Reshaping a nanobody against a phage tail protein

The site on this phage tail protein from Lactobacillaceae poses a mixed chemical problem. Its largely helical surface interleaves greasy side chains with polar and charged ones, so a binder must cover the former without stranding the latter away from water.

Target sequence: MSVKISAKQELGVTKLFEVKESNKNIRATWELQKMMTKLSIVQETVGDSPADFEKVIDTMLDVQTKTINYIVNTLGLDDKQAAKVDEMEFNDTMTFAVRISSELLHIEAQPADEKETGLED

Starting nanobody: QVQLVQSGGGLVQAGGSLRLSCAASVRLSSLLSMGWYRQAPGKQRELVADITWAGLTIYADSGKGRFTISRDNAKNTVYLQMNRLKPEDTAVYYCHAFSLRGGFENAWGQGTQVTVSS

A model of the two together, with the target as the first chain:
């Protein structure tokens, strides 16, 4: 099985990326979720020392690198497309990865689904 | 800004059970994760349990096998079922949500006291 994922908003390409629902891709998706949760856990459980600040920064850098790698590897991006991901604002990169993972897992990731809430329009 | 409202908690004898609830002001699917932390007097805050937007659950060793995190997306609510409680579980329990809003925003509930008597 596979899913077709758009990156028109993020990469400006009209083609859909075909992503296999393989054990490899599913495992990478779960690892991404663990990693993003780790950032929050580190931020909220360390103290105020300089070493604690360095730990938070190191975790943020690791999350950034691994999130970019997840997008590139899961979509099979070429070097030019990968460079575009690297130039995105980090928050946009994270949002992109969350959407990819949600589509791969067949999960709704839309916080403001107009049909479901109706009142938030 | 995500608002979290907790309910549950209280006093229970060792071996007893409690269920904590936390309702979010936004859909759970809009959050990267929700979960619980706890803090006993004089100790650092520690993770208890977490659940991601895709349903991956993460447990700290201290409650593993006794605590279960779950969610009800229709009610925008996450639950922590705590079984076989020990005096060492006595702490203030805080609901927590993590989102990308504003560059990794962390939201906290008001806290609820859990006291386990021996």
């Amino acid at each position: 099985m596979s899913v077709k994922i758009s990156a028109k908003q993020e990469l400006g390409v009209t083609k859909l990326f075909e992503v296999k629902e393989s054990n490899k891709n599913i495992r990478a998706t779960w690892e991404l979720q663990k990693m993003m949760t780790k950032l929050s856990i580190v931020q909220e459980t360390v103290g105020d020392s300089p070493a604690d600040f360095e730990k938070v920064i190191d975790t943020m850098l690791d999350v950034q690198t691994k999130t970019i790698n997840y997008i590139v590897n899961t979509l099979g991006l070429d070097d030019k497309q990968a460079a575009k991901v690297d130039e995105m604002e980090f928050n946009d990169t994270m949002t992109f990865a969350v959407r990819i993972s949600s589509e791969l897992l067949h999960i709704e990731a839309q916080p403001a689904d107009e049909k479901e809430t109706g009142l938030e329009d | 800004q995500v608002q979290l409202v907790q309910s549950g908690g209280g006093l229970v004898q060792a071996g007893g059970s409690l269920r904590l609830s936390c309702a979010a002001s936004v859909r759970l699917s809009s959050l990267l994760s929700m979960g619980w932390y706890r803090q006993a007097p004089g100790k650092q805050r520690e993770l208890v349990a977490d659940i991601t937007w895709a349903g991956l659950t993460i447990y700290a060793d201290s409650g593993k096998g006794r605590f279960t995190i779950s969610r009800d997306n229709a009610k925008n609510t996450v639950y922590l079922q705590m079984n076989r409680l020990k005096p060492e579980d006595t702490a203030v329990y805080y609901c927590h949500a993590f989102s990308l809003r504003g560059g990794f925003e962390n939201a906290w509930g008001q806290g609820t006291q859990v006291t386990v008597s021996s």

Every structure and binding effect here comes from computation, not measurement. Numbering runs sequentially along each chain, not by an antibody scheme. Target residues are marked as such, and all others belong to the nanobody, whose binding loops are CDR1, CDR2 and CDR3. Each variant is built from and compared with the current lead, initially the starting nanobody.

1. Q: Is predicted binding up, down or flat with glycine in place of Leu56 and serine in place of Leu100? A: Down. In the current lead, Leu56 in CDR2 rests against target Trp30 and Lys34, and Leu100 in CDR3 against target Met94. The variant cannot be placed reliably. Losing two greasy side chains is a plausible cause, though their effects cannot be separated.

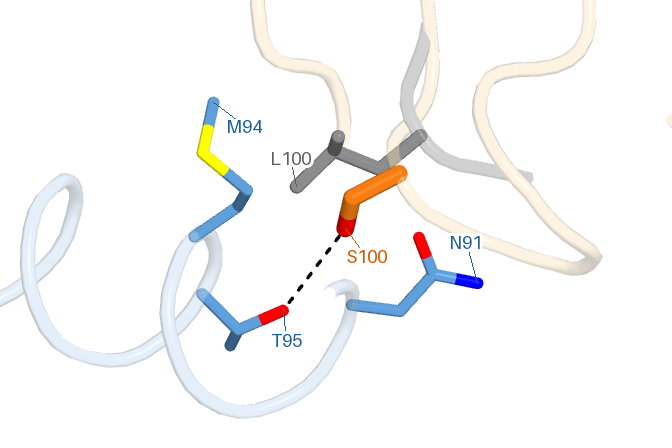
Serine in place of Leu100 near target Asn91 and Met94, with the old side chain gray, the new orange and target residues blue. Here and below, any dashes link polar atoms that lie close in one sampled model; the text counts only contacts that most of the models share.

2. Q: Should tyrosine in place of Trp53, with arginine in place of Asn106, be avoided? A: No, predicted binding improves, and this becomes the current lead. In CDR2, Tyr53 still meets target Gln33 and Val98, but hydrogen-bonds to target Ser101 instead of Ser102. In CDR3, Arg106 trades asparagine's hydrogen bonds for a salt bridge to target Glu44, which His96 now also engages. Either replacement could be responsible.

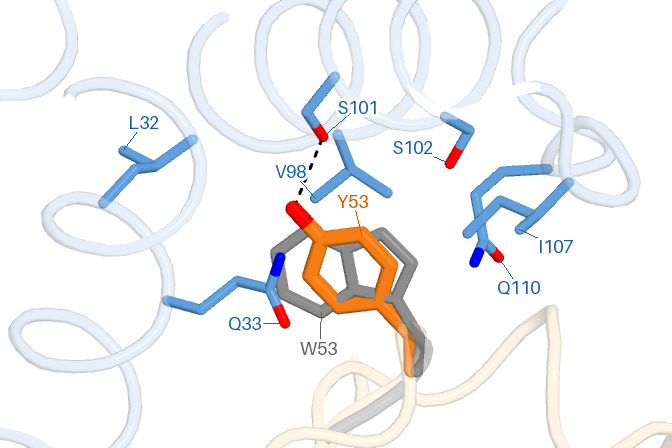
Tyrosine in place of Trp53, with target Gln33, Val98, Ser101 and Ser102.

3. Q: Is isoleucine in place of Leu32, with glycine in place of Ala54, positive, negative or null for predicted affinity? A: Positive, most likely, and both carry forward. Position 32 in CDR1 moves from target Val98 to target Met36. Position 54 gives up target Trp30 but gains a backbone hydrogen bond to target Gln33, perhaps because glycine lets CDR2 approach more closely.

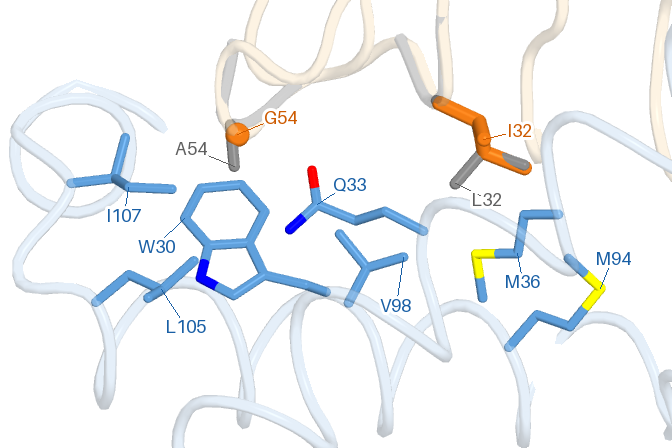
Glycine in place of Ala54 and isoleucine in place of Leu32, with target Trp30, Gln33, Met36 and Val98.

4. Q: Up, down or flat: modelled binding with leucine in place of Phe98 and glycine in place of Arg101? A: Sharply down. Phe98 lies against target Ser40, which leucine only grazes, while position 101 has no lasting contact either way. Leu100 also leaves target Asn91 and Met94, suggesting that CDR3 settles differently without the ring.

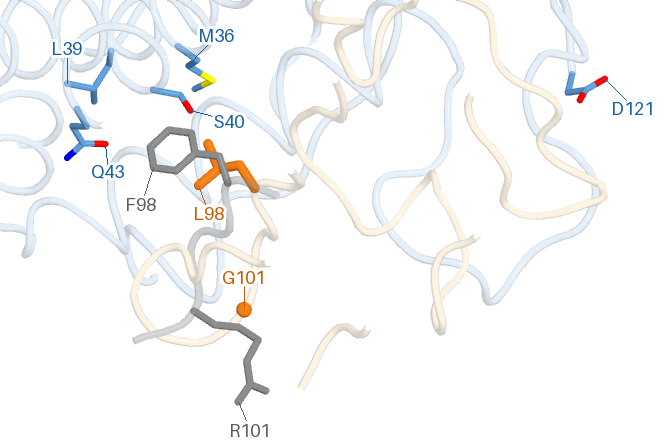
Leucine in place of Phe98 and glycine in place of Arg101, with target Met36, Leu39 and Ser40.

5. Q: Should serine in place of Arg27, with leucine in place of Arg106, be avoided? A: Yes, predicted binding drops steeply. Position 27 has no stable contact before or after. Uncharged Leu106 cannot keep the salt bridge to target Glu44, and Arg45 and His96 lose hydrogen bonds to that glutamate too, making this polar cluster the likelier source of the loss.

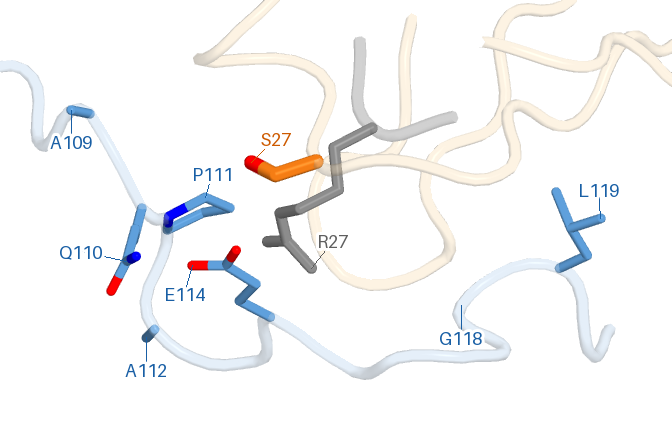
Serine in place of Arg27, with target Gln110, Pro111 and Ala112.

6. Q: Is tyrosine in place of both Gly55 and Phe104 positive, negative or null for computed affinity? A: Strongly negative, most likely. Gly55 skims target Gln33, while Phe104 nestles against target Phe90, Asn91 and Met94. The variant has no dependable placement, so crowding in CDR2 or a poorly accommodated hydroxyl in CDR3 remains conjecture.

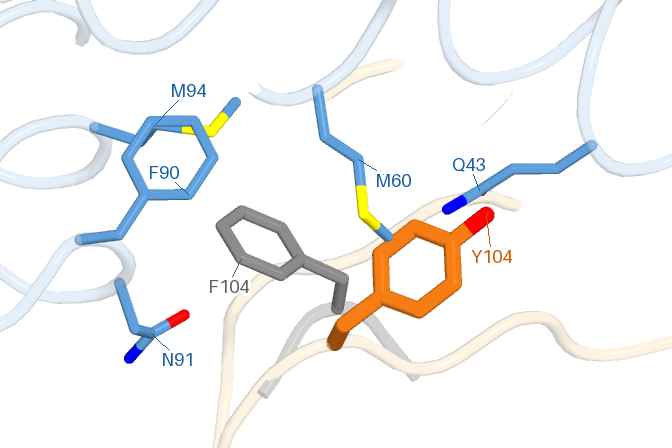
Tyrosine in place of Phe104, superimposed near target Phe90, Asn91 and Met94.

7. Q: Is predicted binding up, down or flat with isoleucine in place of Tyr53 and methionine in place of Gly55? A: Far down. Isoleucine keeps target Gln33 and reaches target Ile107, but loses target Val98 and has no hydroxyl for target Ser101. Met55 finds no steady partner. The nanobody shifts, and His96 loses its hydrogen bond to target Glu44.

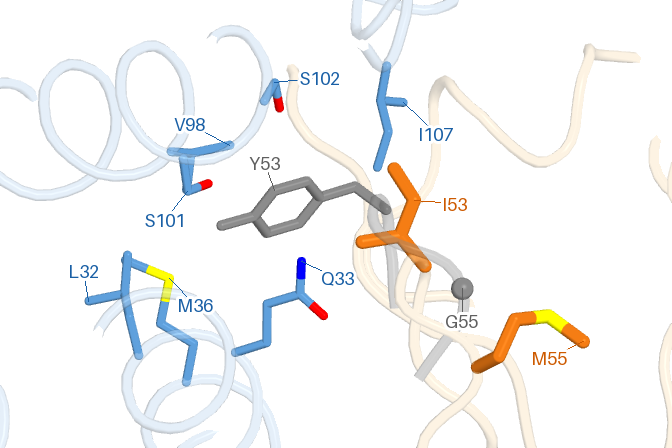
Isoleucine in place of Tyr53 and methionine in place of Gly55, with target Gln33, Val98 and Ser101.

8. Q: Should tyrosine in place of Ile32, with glycine in place of Arg101, be avoided? A: No, modelled binding rises, making this the current lead. Tyr32 gives up isoleucine's contact with target Met36, and Gly101 merely brushes target Thr95 and Val98, so local contacts explain little. The nanobody repositions and Asp50 gains a hydrogen bond to target Thr37, which may contribute. Gly101 also appears in variant 4, so it does not guarantee a gain.

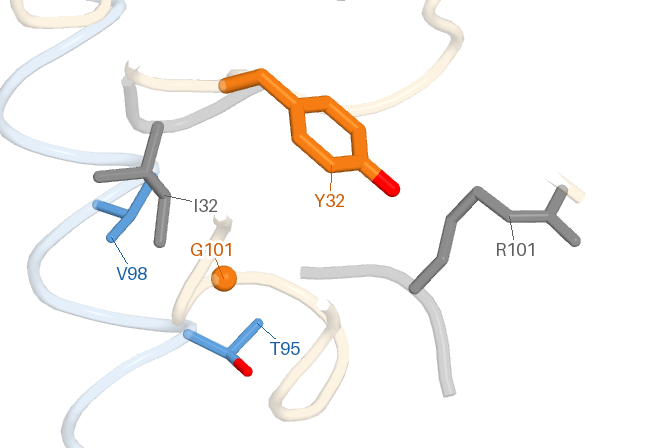
Tyrosine in place of Ile32 and glycine in place of Arg101, superimposed, with target Thr95 and Val98.

9. Q: Is lysine in place of Arg27, with proline in place of Gly55, positive, negative or null for predicted affinity? A: Strongly negative, most likely. In the current lead, Arg27 now forms a salt bridge with target Asp113, and Gly55 still skims target Gln33. No reliable arrangement emerges for the variant. Lysine keeps the charge with less reach, and proline may strain the CDR2 backbone.

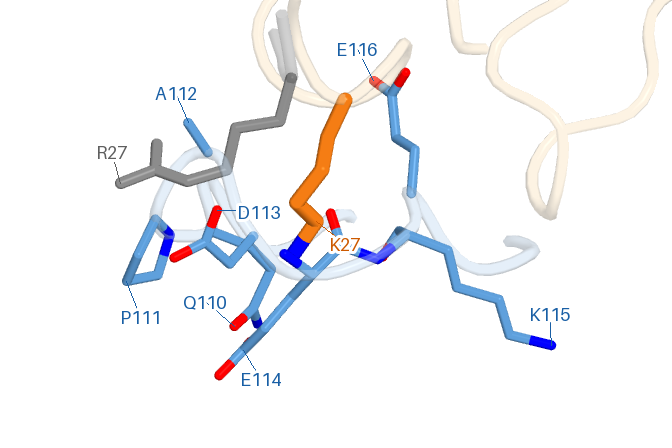
Lysine in place of Arg27, superimposed near target Ala112, Asp113 and Glu114.

10. Q: Up, down or flat: computed binding with tryptophan in place of Tyr53 and arginine in place of Gly101? A: Steeply down. Tryptophan keeps tyrosine's partners and adds target Leu32, Met36 and Ser102, while Arg101 holds nothing steadily. However, the nanobody moves and Leu100 leaves target Met94. Richer contacts at one position need not improve the whole fit.

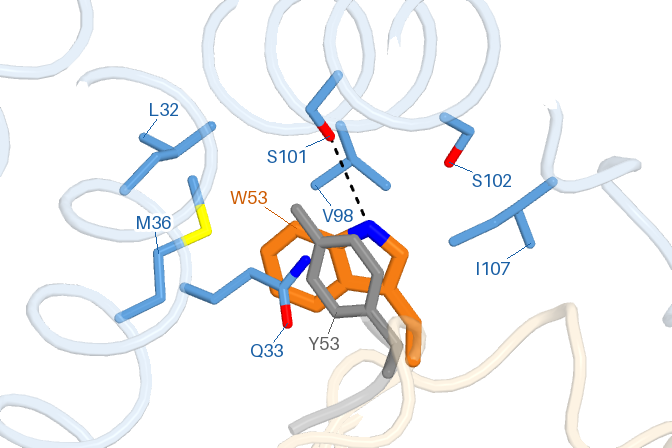
Tryptophan in place of Tyr53, with target Leu32, Met36, Ser101 and Ser102.

11. Q: Should tryptophan in place of Tyr53, with threonine in place of Arg106, be avoided? A: Yes, expected binding falls sharply. Tryptophan again broadens its contacts as the nanobody shifts, but short, neutral threonine scarcely reaches target Glu44. The lost salt bridge is a reasonable suspect, although tryptophan may share the blame.

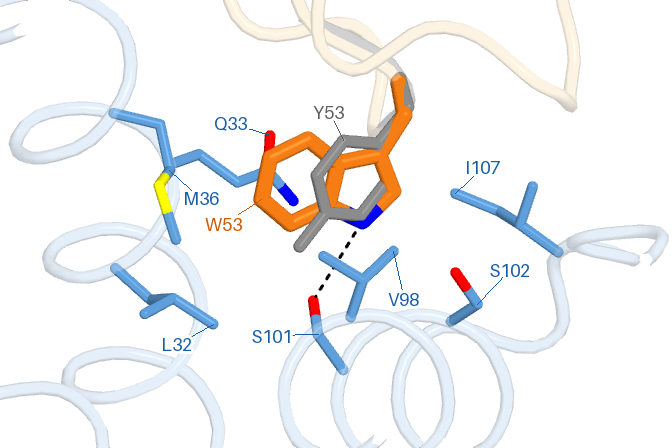
Tryptophan in place of Tyr53, with target Gln33, Met36 and Val98.

12. Q: Is isoleucine in place of Leu28, with phenylalanine in place of Leu56, positive, negative or null for modelled affinity? A: Very negative, most likely. Position 28 loses its faint contact with target Gln110 and Ala112. Phe56 keeps target Trp30 but not target Lys34, and Asp50's hydrogen bond to target Thr37 disappears. A flat ring may fit here less well than branched leucine.

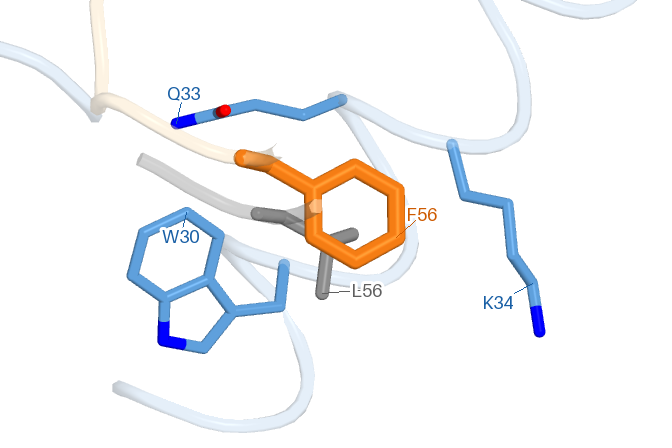
Phenylalanine in place of Leu56, with target Trp30, Gln33 and Lys34.

13. Q: Is predicted binding up, down or flat with valine in place of Leu56 and aspartate in place of Ile58? A: Far down. The original pair covers target Trp30, Lys34 and Thr37, whereas the variant cannot be confidently positioned. Aspartate might seem a match for the lysine, but this patch may prefer nonpolar cover along the lysine's carbon chain.

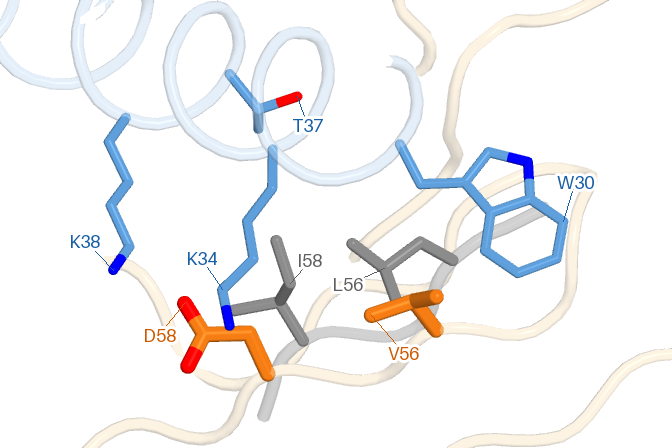
Aspartate in place of Ile58 and valine in place of Leu56, with target Trp30, Lys34 and Thr37.

14. Q: Should glutamate in place of Asp50, with leucine in place of Phe104, be avoided? A: Yes, computed binding drops heavily. Asp50 hydrogen-bonds to target Thr37, while Phe104 now only grazes target Gln43. The variant's placement is uncertain. Glutamate may be too long for that bond, though a role for the missing ring cannot be excluded.

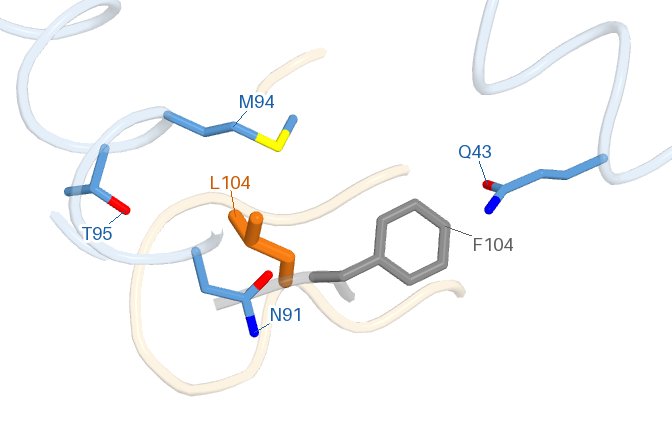
Leucine in place of Phe104, with target Gln43, Asn91 and Met94.

15. Q: Is phenylalanine in place of Tyr53, with glutamate in place of Gly101, positive, negative or null for predicted affinity? A: Strongly negative, most likely. The ring still meets target Gln33 and Val98, but without its hydroxyl cannot bond to target Ser101. Glu101 finds no lasting partner and, as in variant 10, the nanobody shifts and Leu100 loses target Met94.

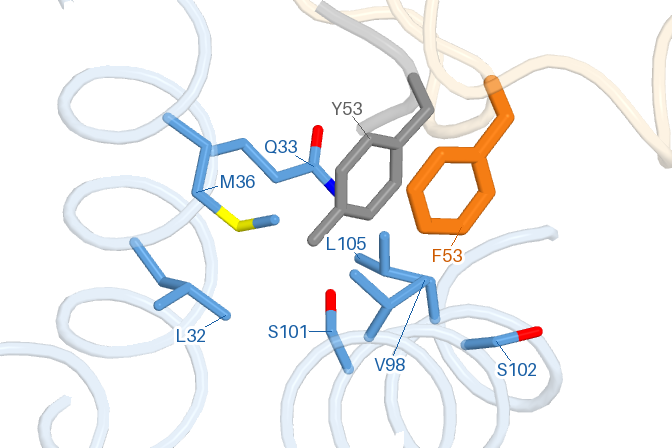
Phenylalanine in place of Tyr53, with target Gln33, Val98 and Ser101.

16. Q: Up, down or flat: modelled binding with asparagine in place of Ser29 and glutamine in place of Gly101? A: Sharply down. Position 29 turns a glancing contact with target Gln110 into a hydrogen bond between backbones, and Gln101 brushes target Pro111. Yet Leu100 again parts from target Met94 as the nanobody moves, suggesting that a side chain at 101 unsettles CDR3 in the current lead.

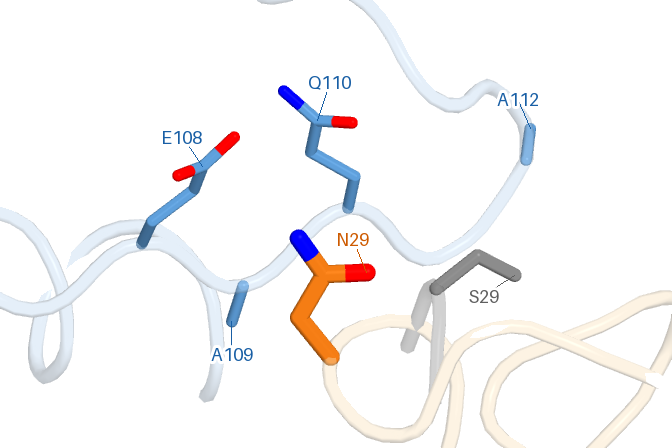
Asparagine in place of Ser29, with target Ala109, Gln110 and Ala112.

17. Q: Should alanine in place of Gly55, with arginine in place of Gly103, be avoided? A: Yes, predicted binding is much weaker. Alanine skims target Gln33 just as glycine does, and position 103 gains only a faint touch on target Asn91. These contacts hardly explain the loss, but the nanobody shifts and Asp50 loses its bond to target Thr37, so glycine's backbone freedom may matter.

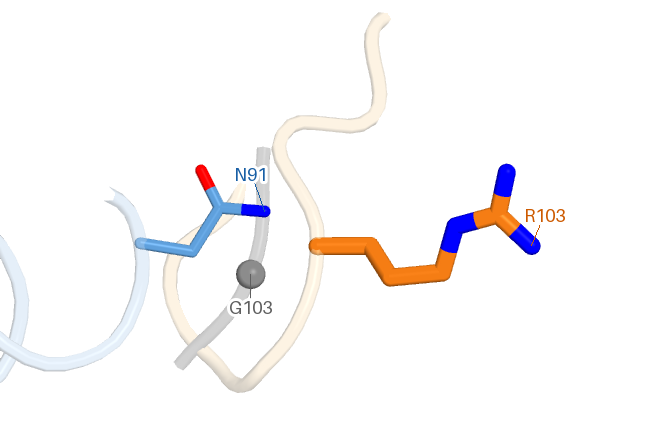
Arginine in place of Gly103, with target Asn91.

18. Q: Is asparagine in place of Ser29, with glutamate in place of Asp50, positive, negative or null for computed affinity? A: Very negative, most likely. Asn29 again bonds to the backbone of target Gln110, but Glu50 loses the hydrogen bond to target Thr37. Tyr32 picks up that partner as the nanobody moves, while Thr52 and Gly54 lose contacts with target Gln33. Together with variant 14, this suggests that the acid's length matters.

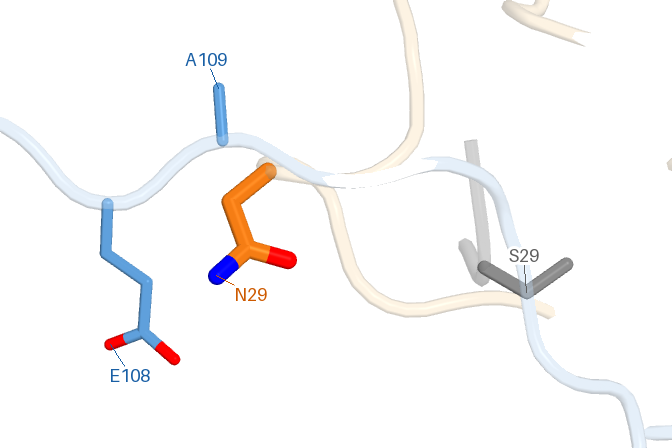
Asparagine in place of Ser29, superimposed near target Glu108 and Ala109.

19. Q: Is predicted binding up, down or flat with valine in place of both Leu28 and Gly54? A: Far down. Position 28 loses its light contacts. Val54 meets target Trp30, Gln33, Leu105 and Ile107, but forfeits glycine's backbone hydrogen bond, and Asp50 leaves target Thr37 as the nanobody shifts. The added greasy contact apparently does not repay the displacement.

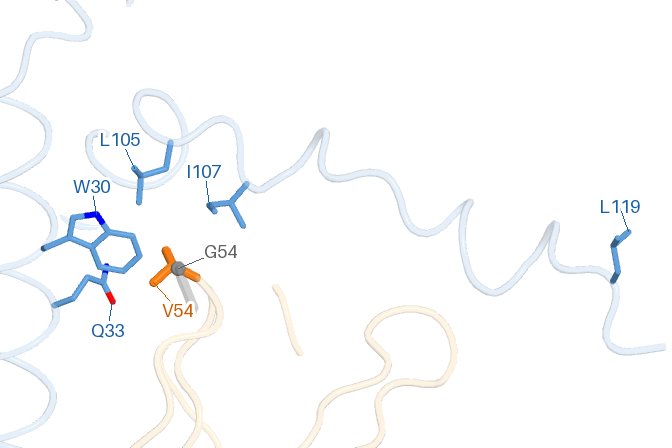
Valine in place of Gly54, with target Trp30, Gln33, Leu105 and Ile107.

The best design overall is variant 8, predicted to bind far better than the start and modelled with a confident interface. It carries Tyr32, Tyr53, Gly54, Gly101 and Arg106.

Final sequence: QVQLVQSGGGLVQAGGSLRLSCAASVRLSSLYSMGWYRQAPGKQRELVADITYGGLTIYADSGKGRFTISRDNAKNTVYLQMNRLKPEDTAVYYCHAFSLGGGFERAWGQGTQVTVSS

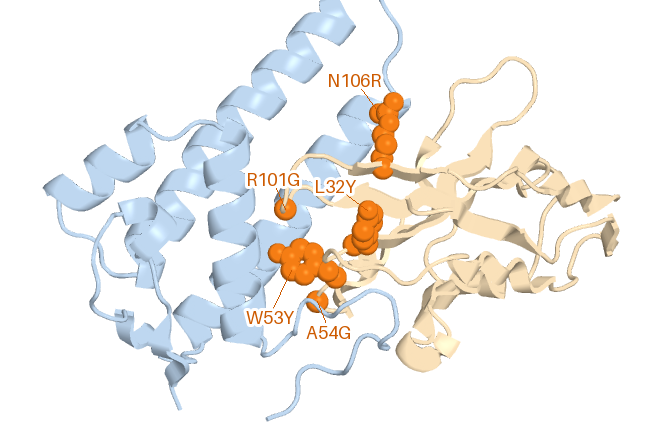
The whole final complex, with the target pale blue, the nanobody pale orange and side chains that differ from the start as orange spheres.

What does this target want from a binder? Because the replacements come in pairs, single-position preferences are inferences. Around target Glu44, the predictions favor positive charge and hydrogen bonding from Arg106, Arg45 and His96, flanked by framework Tyr37 and Trp108. In CDR2 they favor a short acid at 50 for target Thr37, a hydroxyl-bearing ring at 53 for target Val98 and Ser101, glycines at 54 and 55, and aliphatic Leu56 and Ile58 over target Trp30, Lys34 and Thr37.

In CDR3, they favor nonpolar Phe98 and Leu100 across target Met36, Ser40 and Met94, with Gly101 and Phe104 retained. In CDR1, Arg27 pairs with target Asp113. The predictions argue against removing the charge at 106, lengthening the acid at 50, resizing Leu56 or filling the loop glycines with side chains, even when new contacts appear.